A histidine on a helix of a Legionella hemerythrin-like domain-containing protein lay at the heart of the site addressed by a 76-residue minibinder. No binding was measured: every structure and outcome described here was computed.

Target sequence: MNAIDFLIKEHNHVRETLAQISNPSHPNESREKLFNSLCHELIRHEAMEHAIWYPCFKNNSQLDPAVRHLLSEEKHAENAIEQLKNIHQPHEWEKKFFQLKEEIEKHAQEEEQQFFPAVKKLLSNNELEQIGLDMFHFKQDYEGSLN

Starting binder: QSSKEELEKARELFEKYKDEAKELAKELKEQGDPLAERVEDAIEFFEELSESDRFLKHLPPRLAAFLRFVRRRLAQ

Structure prediction before any mutation:
Amino acid sequence: MNAIDFLIKEHNHVRETLAQISNPSHPNESREKLFNSLCHELIRHEAMEHAIWYPCFKNNSQLDPAVRHLLSEEKHAENAIEQLKNIHQPHEWEKKFFQLKEEIEKHAQEEEQQFFPAVKKLLSNNELEQIGLDMFHFKQDYEGSLN
Amino acid sequence: QSSKEELEKARELFEKYKDEAKELAKELKEQGDPLAERVEDAIEFFEELSESDRFLKHLPPRLAAFLRFVRRRLAQ
């Protein structure tokens, strides 16, 4: 699996988790577990991007500004997650969570519709396959270090 | 207050793991392994991220996982 396909698969899993959290039939206890799972998924996804994916573009003058923009969105999302952990009133929580969901979706779409096509013009399929293999191995090692 | 202590601990652990990664990059380079350049680029990227307190608190476990990834490659 090449790196771009790997990342899109990760994005789709996050989308599924976001949809489950947004389902009004879920009890509050189930939503709390799903939110904690989302946070773990996002932190892991960022870890793989920071260790394997983004460094590939550090010295690329065309792509480095896009990486900086994506990082700023990740920082904003992390701040929103911390704010959500401190919101105890359900209506306020739901409103803030909807905003976070929109931010995550916008971030994923910017990657899929703008960043990934730009990368495909610069990297061969073979290069993307090598990066994808490294991502797979990193993810296994990341999960192992957490135990 | 305790957030400052957590960030100081994160900085210390980050610097320790960064030094370990630099030593692994040297070892890979001596072996002629093309992974050496990838490790060097990742170290530079992690250093830039560490300037943000938000990212810094998450960097030690990320760098630890990266070290395990690199060490696995060296063992092969």
């Amino acid at each position: 699996m090449n790196a771009i396909d790997f990342l899109i698969k990760e994005h789709n899993h996050v989308r599924e988790t976001l949809a489950q959290i947004s389902n009004p039939s879920h009890p509050n206890e189930s939503r709390e577990k799903l939110f904690n799972s989302l946070c773990h998924e996002l932190i892991r996804h960022e870890a793989m991007e920071h260790a394997i994916w983004y460094p590939c573009f550090k010295n690329n003058s065309q792509l480095d500004p896009a990486v900086r923009h994506l990082l700023s969105e990740e920082k904003h999302a992390e701040n929103a997650i911390e704010q959500l952990k401190n919101i105890h009133q359900p209506h306020e929580w739901e409103k803030k969570f909807f905003q976070l969901k929109e931010e995550i979706e916008k971030h994923a779409q910017e990657e899929e519709q703008q960043f990934f096509p730009a990368v495909k013009k610069l990297l061969s399929n073979n290069e993307l396959e090598q990066i994808g293999l490294d991502m797979f191995h990193f993810k296994q090692d990341y999960e192992g270090s957490l135990n | 207050q305790s957030s400052k202590e957590e960030l100081e601990k994160a900085r210390e652990l980050f610097e320790k793991y960064k030094d370990e990664a630099k030593e692994l990059a040297k070892e890979l380079k001596e072996q002629g392994d093309p992974l050496a350049e990838r490790v060097e680029d990742a170290i530079e990227f992690f250093e830039e991220l560490s300037e943000s307190d938000r990212f810094l608190k998450h960097l030690p476990p990320r760098l630890a996982a990266f070290l395990r990834f690199v060490r696995r490659r060296l063992a092969q």

That histidine, H50, was surrounded by the binder's F45, F46 and L49 from helix 2, and F55 and R62 from helix 3. Nearby, the target offered nonpolar surface at A51, I52 and P55, and charged partners including K58, D134 and D141. Each mutant was made from the best design so far, initially the starting binder, and replacements were carried forward only where stated.

## Mutant 1: positions 38 and 42

Helix 2 received R to K at position 38 and A to D at position 42. R38 had formed a salt bridge with target D134, and A42 had rested on target P55. When evaluated, the pair was predicted to hurt binding badly. The binder could not be placed reliably, leaving no contacts to explain why.

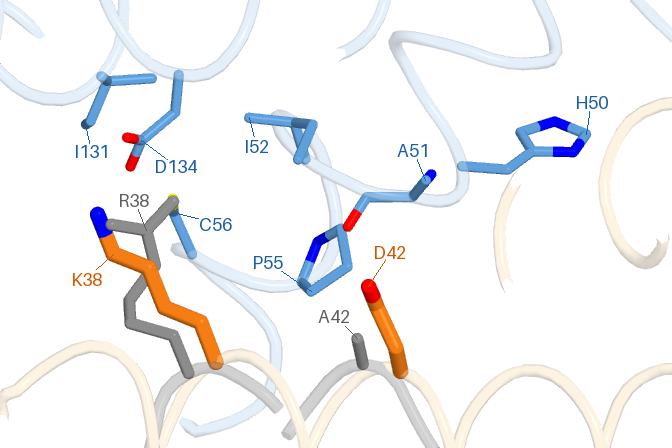
R to K at position 38 and A to D at position 42, overlaid on the earlier pose near target P55 and D134, with old side chains gray, new ones orange and target residues blue. Only one of the repeated predictions is pictured each time, with dashes for its possible hydrogen bonds; a bond that most other predictions lack is treated as absent in the text.

## Mutant 2: positions 55 and 74

Helix 3 received F to M at position 55 and L to M at position 74. F55 had touched target H50, L71 and K75, while L74 had no steady partner. Modelled binding improved, and both replacements were kept. M55 only grazed target H50 and M74 made no lasting contact, so the contacts did not explain the gain.

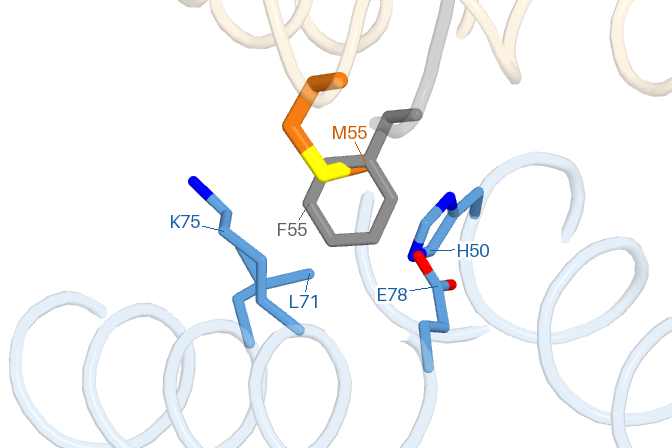
F to M at position 55, beside target H50, L71, K75 and E78.

## Mutant 3: positions 48 and 73

This mutant combined E to P at position 48 with R to K at position 73. E48 had formed salt bridges with target K58 and R68, while R73 only brushed target D134. On this prediction, binding would be weaker. K73 paired with D134, but P48 lost both bridges. Proline also lacks a backbone amide hydrogen and may have disturbed helix 2.

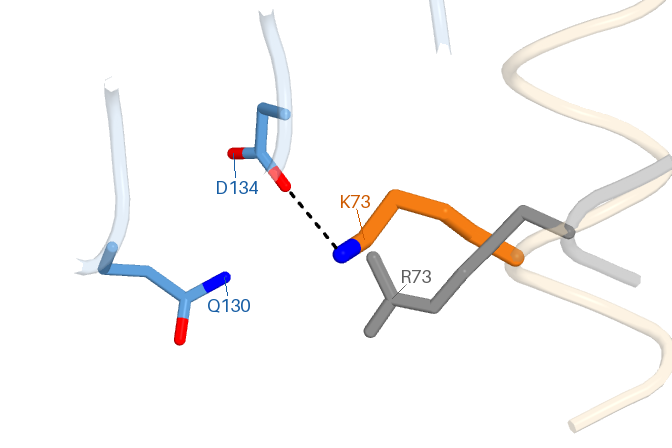
R to K at position 73, near target Q130 and D134.

## Mutant 4: positions 59 and 73

In helix 3, L to Y at position 59 accompanied R to A at position 73. L59 had no steady target contact, and R73 lightly touched target D134. Predicted affinity went down. Y59 skimmed target H50 and binder M55 gained target E78, but A73 reached nothing. Removing a positive charge near D134 may have contributed.

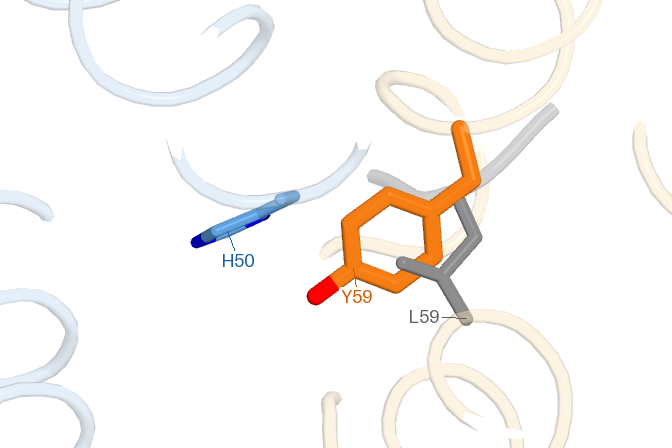
L to Y at position 59, beside target H50.

## Mutant 5: position 45

The sole replacement was F to L at position 45, whose ring had touched target H50, Y54, P55, V67 and L71. The calculation flagged a rise in affinity, and L45 was kept. Leucine touched only H50 and P55, and binder E44 lost a salt bridge to target K58. The smaller side chain perhaps let helix 2 sit more comfortably, despite its narrower reach.

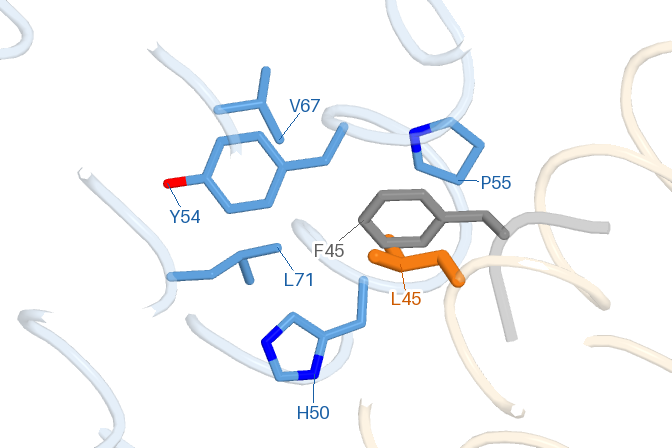
F to L at position 45, among target H50, Y54, P55, V67 and L71.

## Mutant 6: positions 42 and 54

Next came A to I at position 42 and R to Y at position 54, where the old residues had met target P55 and E82, respectively. The pair was predicted to hurt binding greatly. I42 touched target A51 and P55, and Y54 touched target E78 and E82. Salt bridges rearranged, and binder F66 left target I52. Added bulk at either position may have unsettled the surrounding packing.

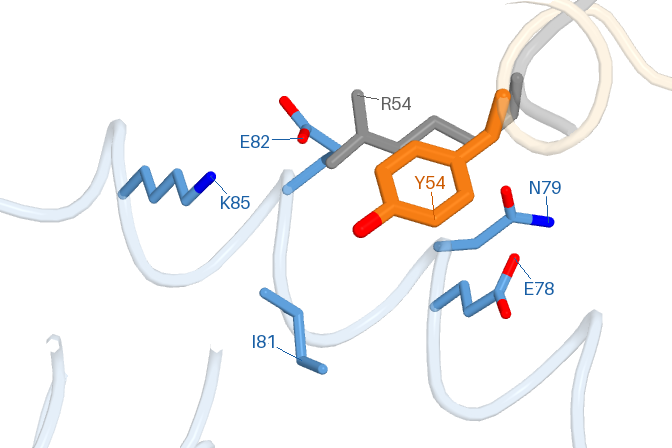
R to Y at position 54, near target E78, N79 and E82.

## Mutant 7: position 45

The replacement was L to Y at position 45, where leucine had lain against target H50 and P55. Computed binding weakened sharply relative to the best design so far. Y45 reached target Y54, P55, K58, V67 and L71 and hydrogen-bonded to D64, but left H50. Target K58 switched its salt bridge from binder E48 to E44. Since leucine had also beaten phenylalanine, this spot probably suited a compact side chain better than a ring.

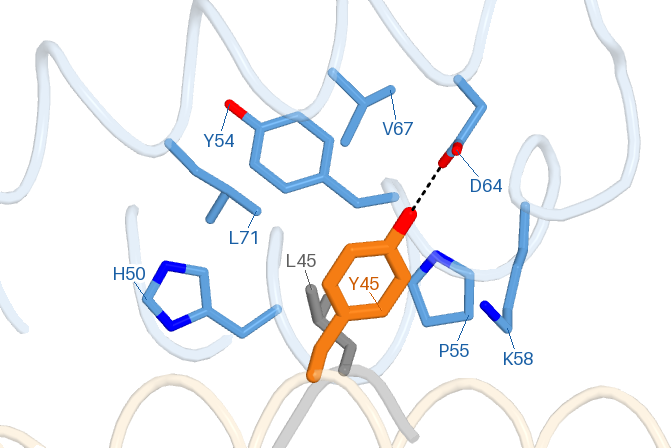
L to Y at position 45, among target H50, Y54, P55, K58 and D64.

## Mutant 8: positions 69 and 73

Helix 3 took F to Y at position 69 and R to A at position 73. F69 had contacted target I52, D134 and H137, and R73 by now formed a salt bridge with D134. On this prediction, the pair would make binding weaker. Y69 kept those contacts, adding target F138 and a hydrogen bond to D134, while A73 lost the bridge. Either that loss or the cost of burying a hydroxyl could have been responsible.

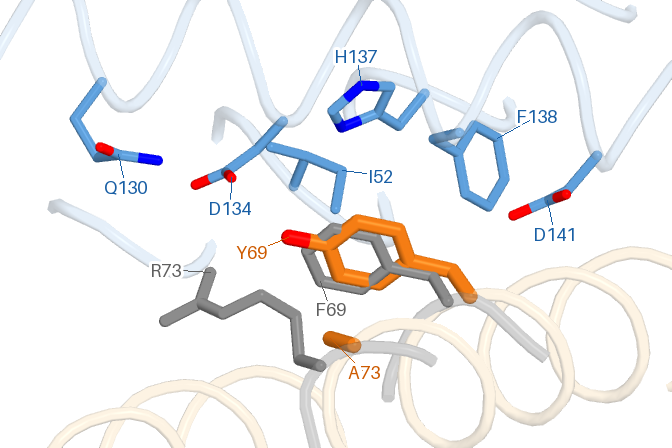
F to Y at position 69 and R to A at position 73, near target I52, D134, H137 and F138.

## Mutant 9: position 46

The replacement F to W at position 46 altered a helix 2 residue resting on target H50 and A51. Predicted affinity fell steeply. W46 retained A51 but lost H50, suggesting that the larger indole could not settle beside the histidine.

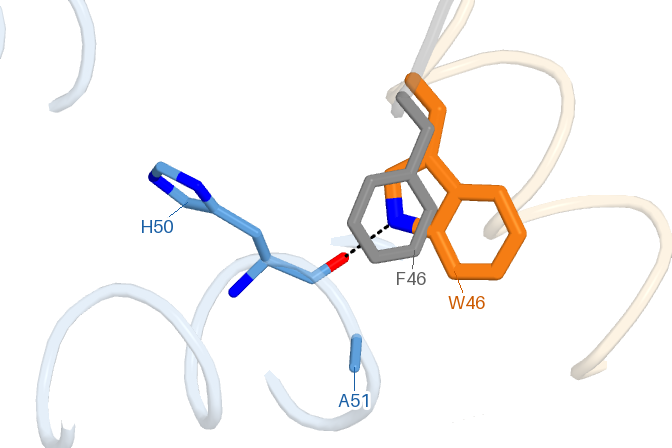
F to W at position 46, beside target H50 and A51.

## Mutant 10: position 42

Here A to E at position 42 changed the small residue facing target P55. Computed affinity came out roughly flat. The pose shifted: E42 grazed target H50, binder L45 left that histidine, and binder R38 traded target D134 for P55 and the backbone of A51. The interface apparently accommodated the long, charged side chain by rearranging.

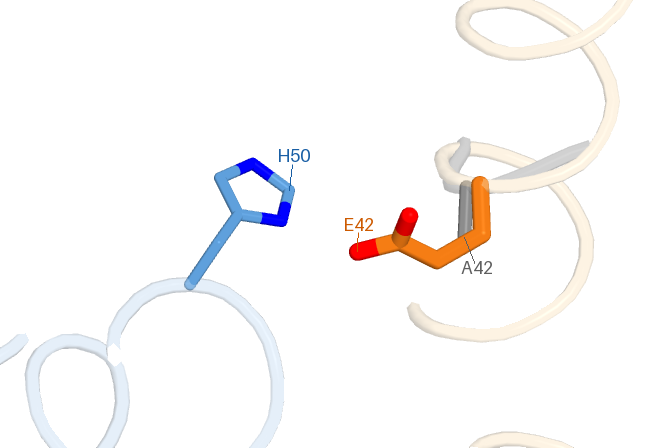
A to E at position 42 near target H50, with the old binder overlaid on the new pose.

## Mutant 11: positions 38 and 54

This mutant paired R to Y at position 38 with R to K at position 54. R38 had bridged to target D134, and R54 had leaned on target E82. The pair was predicted to hurt binding severely. Y38 hydrogen-bonded to the backbone of target I52 and touched P55 and C56, while K54 met target N79. Binder F66 lost target I52, and binder F69 lost target H137. These losses and the missing salt bridge probably outweighed the new contacts.

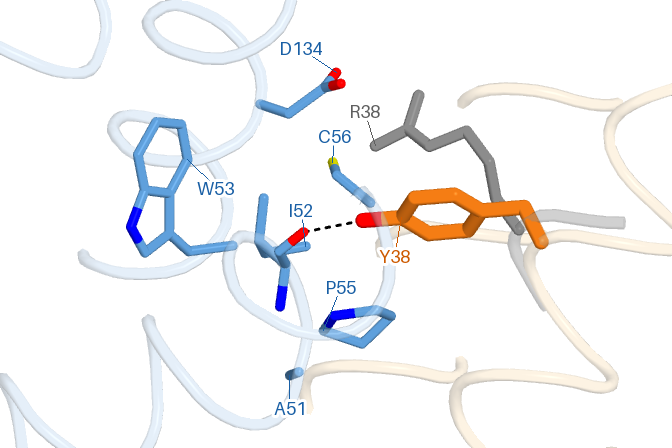
R to Y at position 38, near target I52, P55, C56 and D134.

## Mutant 12: positions 42 and 65

The replacements were A to Y at position 42, facing target P55, and A to L at position 65, facing target F138 and Y142. Modelled binding was far weaker than for the best design so far, and no trustworthy pose emerged. Crowding was a plausible cause, since alanines allow close approach, but neither replacement could be singled out.

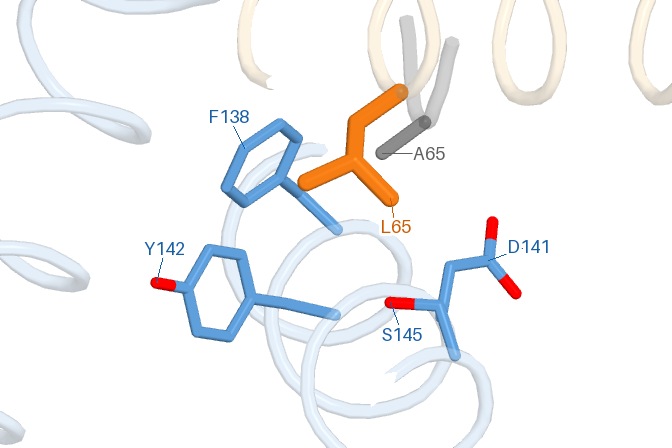
A to L at position 65, near target F138, D141, Y142 and S145.

## Mutant 13: positions 54 and 61

Helix 3 received R to L at position 54 and P to T at position 61. R54 had contacted target E82, and P61 had brushed target Y142 and S145. On this prediction, binding would be stronger, and both were kept. L54 met target N79, T61 settled against target Y142, and binder M55 gained target E74. Removing proline may have relaxed the helix, though leucine could equally have contributed.

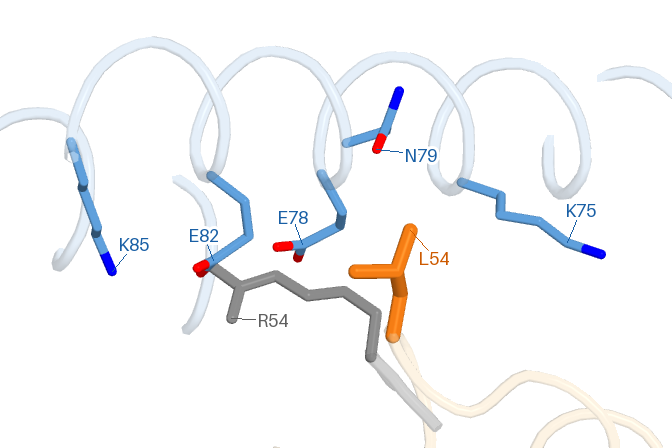
R to L at position 54, near target K75, E78, N79 and E82.

## Mutant 14: positions 38 and 52

Here R to Q at position 38 came with S to L at position 52, in a loop. R38 had paired with target D134, and S52 had grazed target K75. Predicted affinity went down. Q38 hydrogen-bonded to D134 and the L52 backbone to K75, while binder L54 moved from target N79 to K75. A neutral hydrogen bond was possibly a poor substitute for the salt bridge.

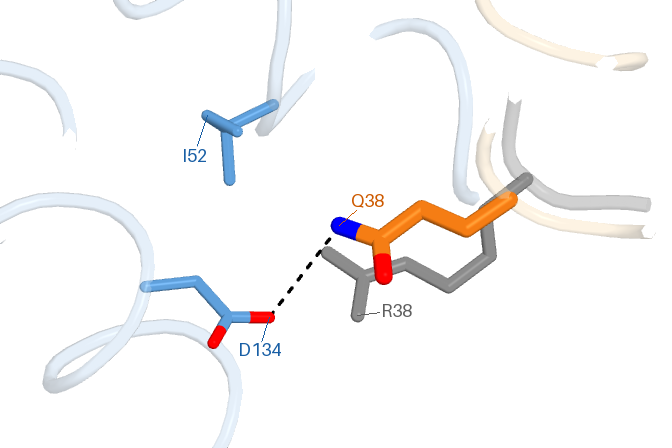
R to Q at position 38, beside target I52 and D134.

## Mutant 15: position 46

The replacement F to L at position 46 removed the ring lying on target H50 and A51. The calculation showed affinity about level. L46 touched only H50, which hinted that an aromatic ring was dispensable while this contact survived.

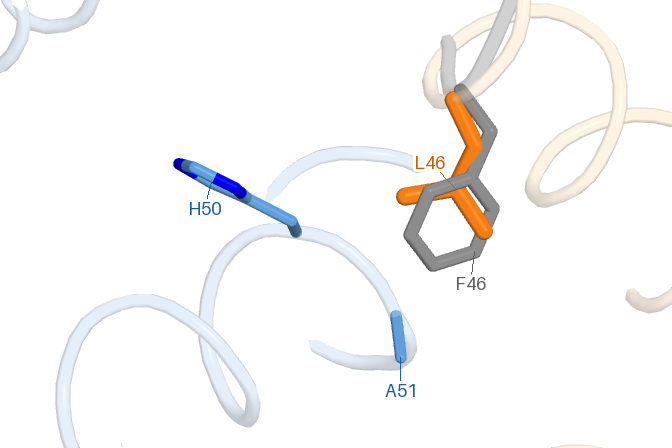
F to L at position 46, beside target H50 and A51.

## Mutant 16: positions 27 and 46

This mutant joined E to Q at position 27, in helix 1, with F to L at position 46. E27 had no steady partner, whereas F46 had touched target H50 and A51. The pair was predicted neither to help nor to hurt appreciably. L46 again touched only H50, and Q27 stayed off the interface, where its lost charge seemed to matter little.

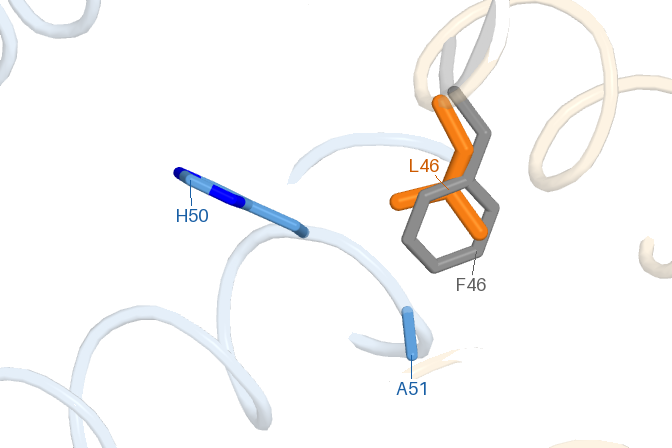
F to L at position 46 in the double mutant, with target H50 and A51.

## The resulting design

The best design overall was mutant 13, predicted to bind far better than the start. It carried L45, L54, M55, T61 and M74.

Final binder: QSSKEELEKARELFEKYKDEAKELAKELKEQGDPLAERVEDAIELFEELSESDLMLKHLPTRLAAFLRFVRRRMAQ

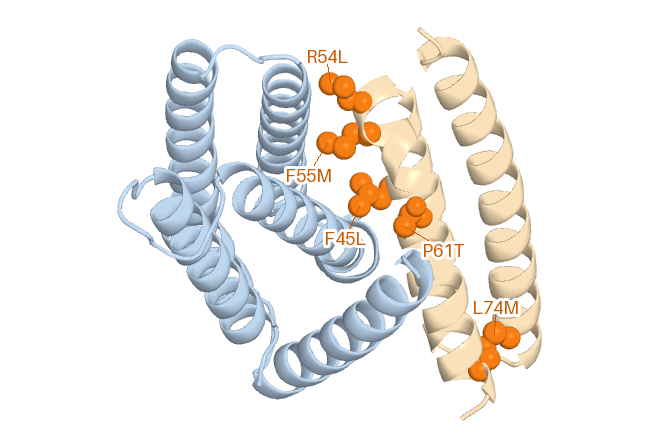
The final complex, with the target pale blue, the binder pale orange and side chains differing from the start as orange spheres.

The predictions favored moderately sized nonpolar side chains around target H50: leucine at binder position 45 and phenylalanine or leucine at 46. They also favored M55 with M74 and L54 with T61, though only as pairs. Binder A42, A65, F66 and F69 covered the neighboring nonpolar surface, while R62, never varied, hydrogen-bonded to the histidine.

Around that core, the favored design matched charges, with binder R38 and R73 facing target D134, binder R72 facing target D141, and binder E48 facing target K58 and R68. Every mutant that replaced R38, E48 or R73 was predicted to be weaker, although each carried a second replacement. The predictions argued most directly against tyrosine at 45 and tryptophan at 46, and more tentatively against bulky hydrophobic residues at 42 or 65. They favored a comfortable fit over simply reaching more of the target.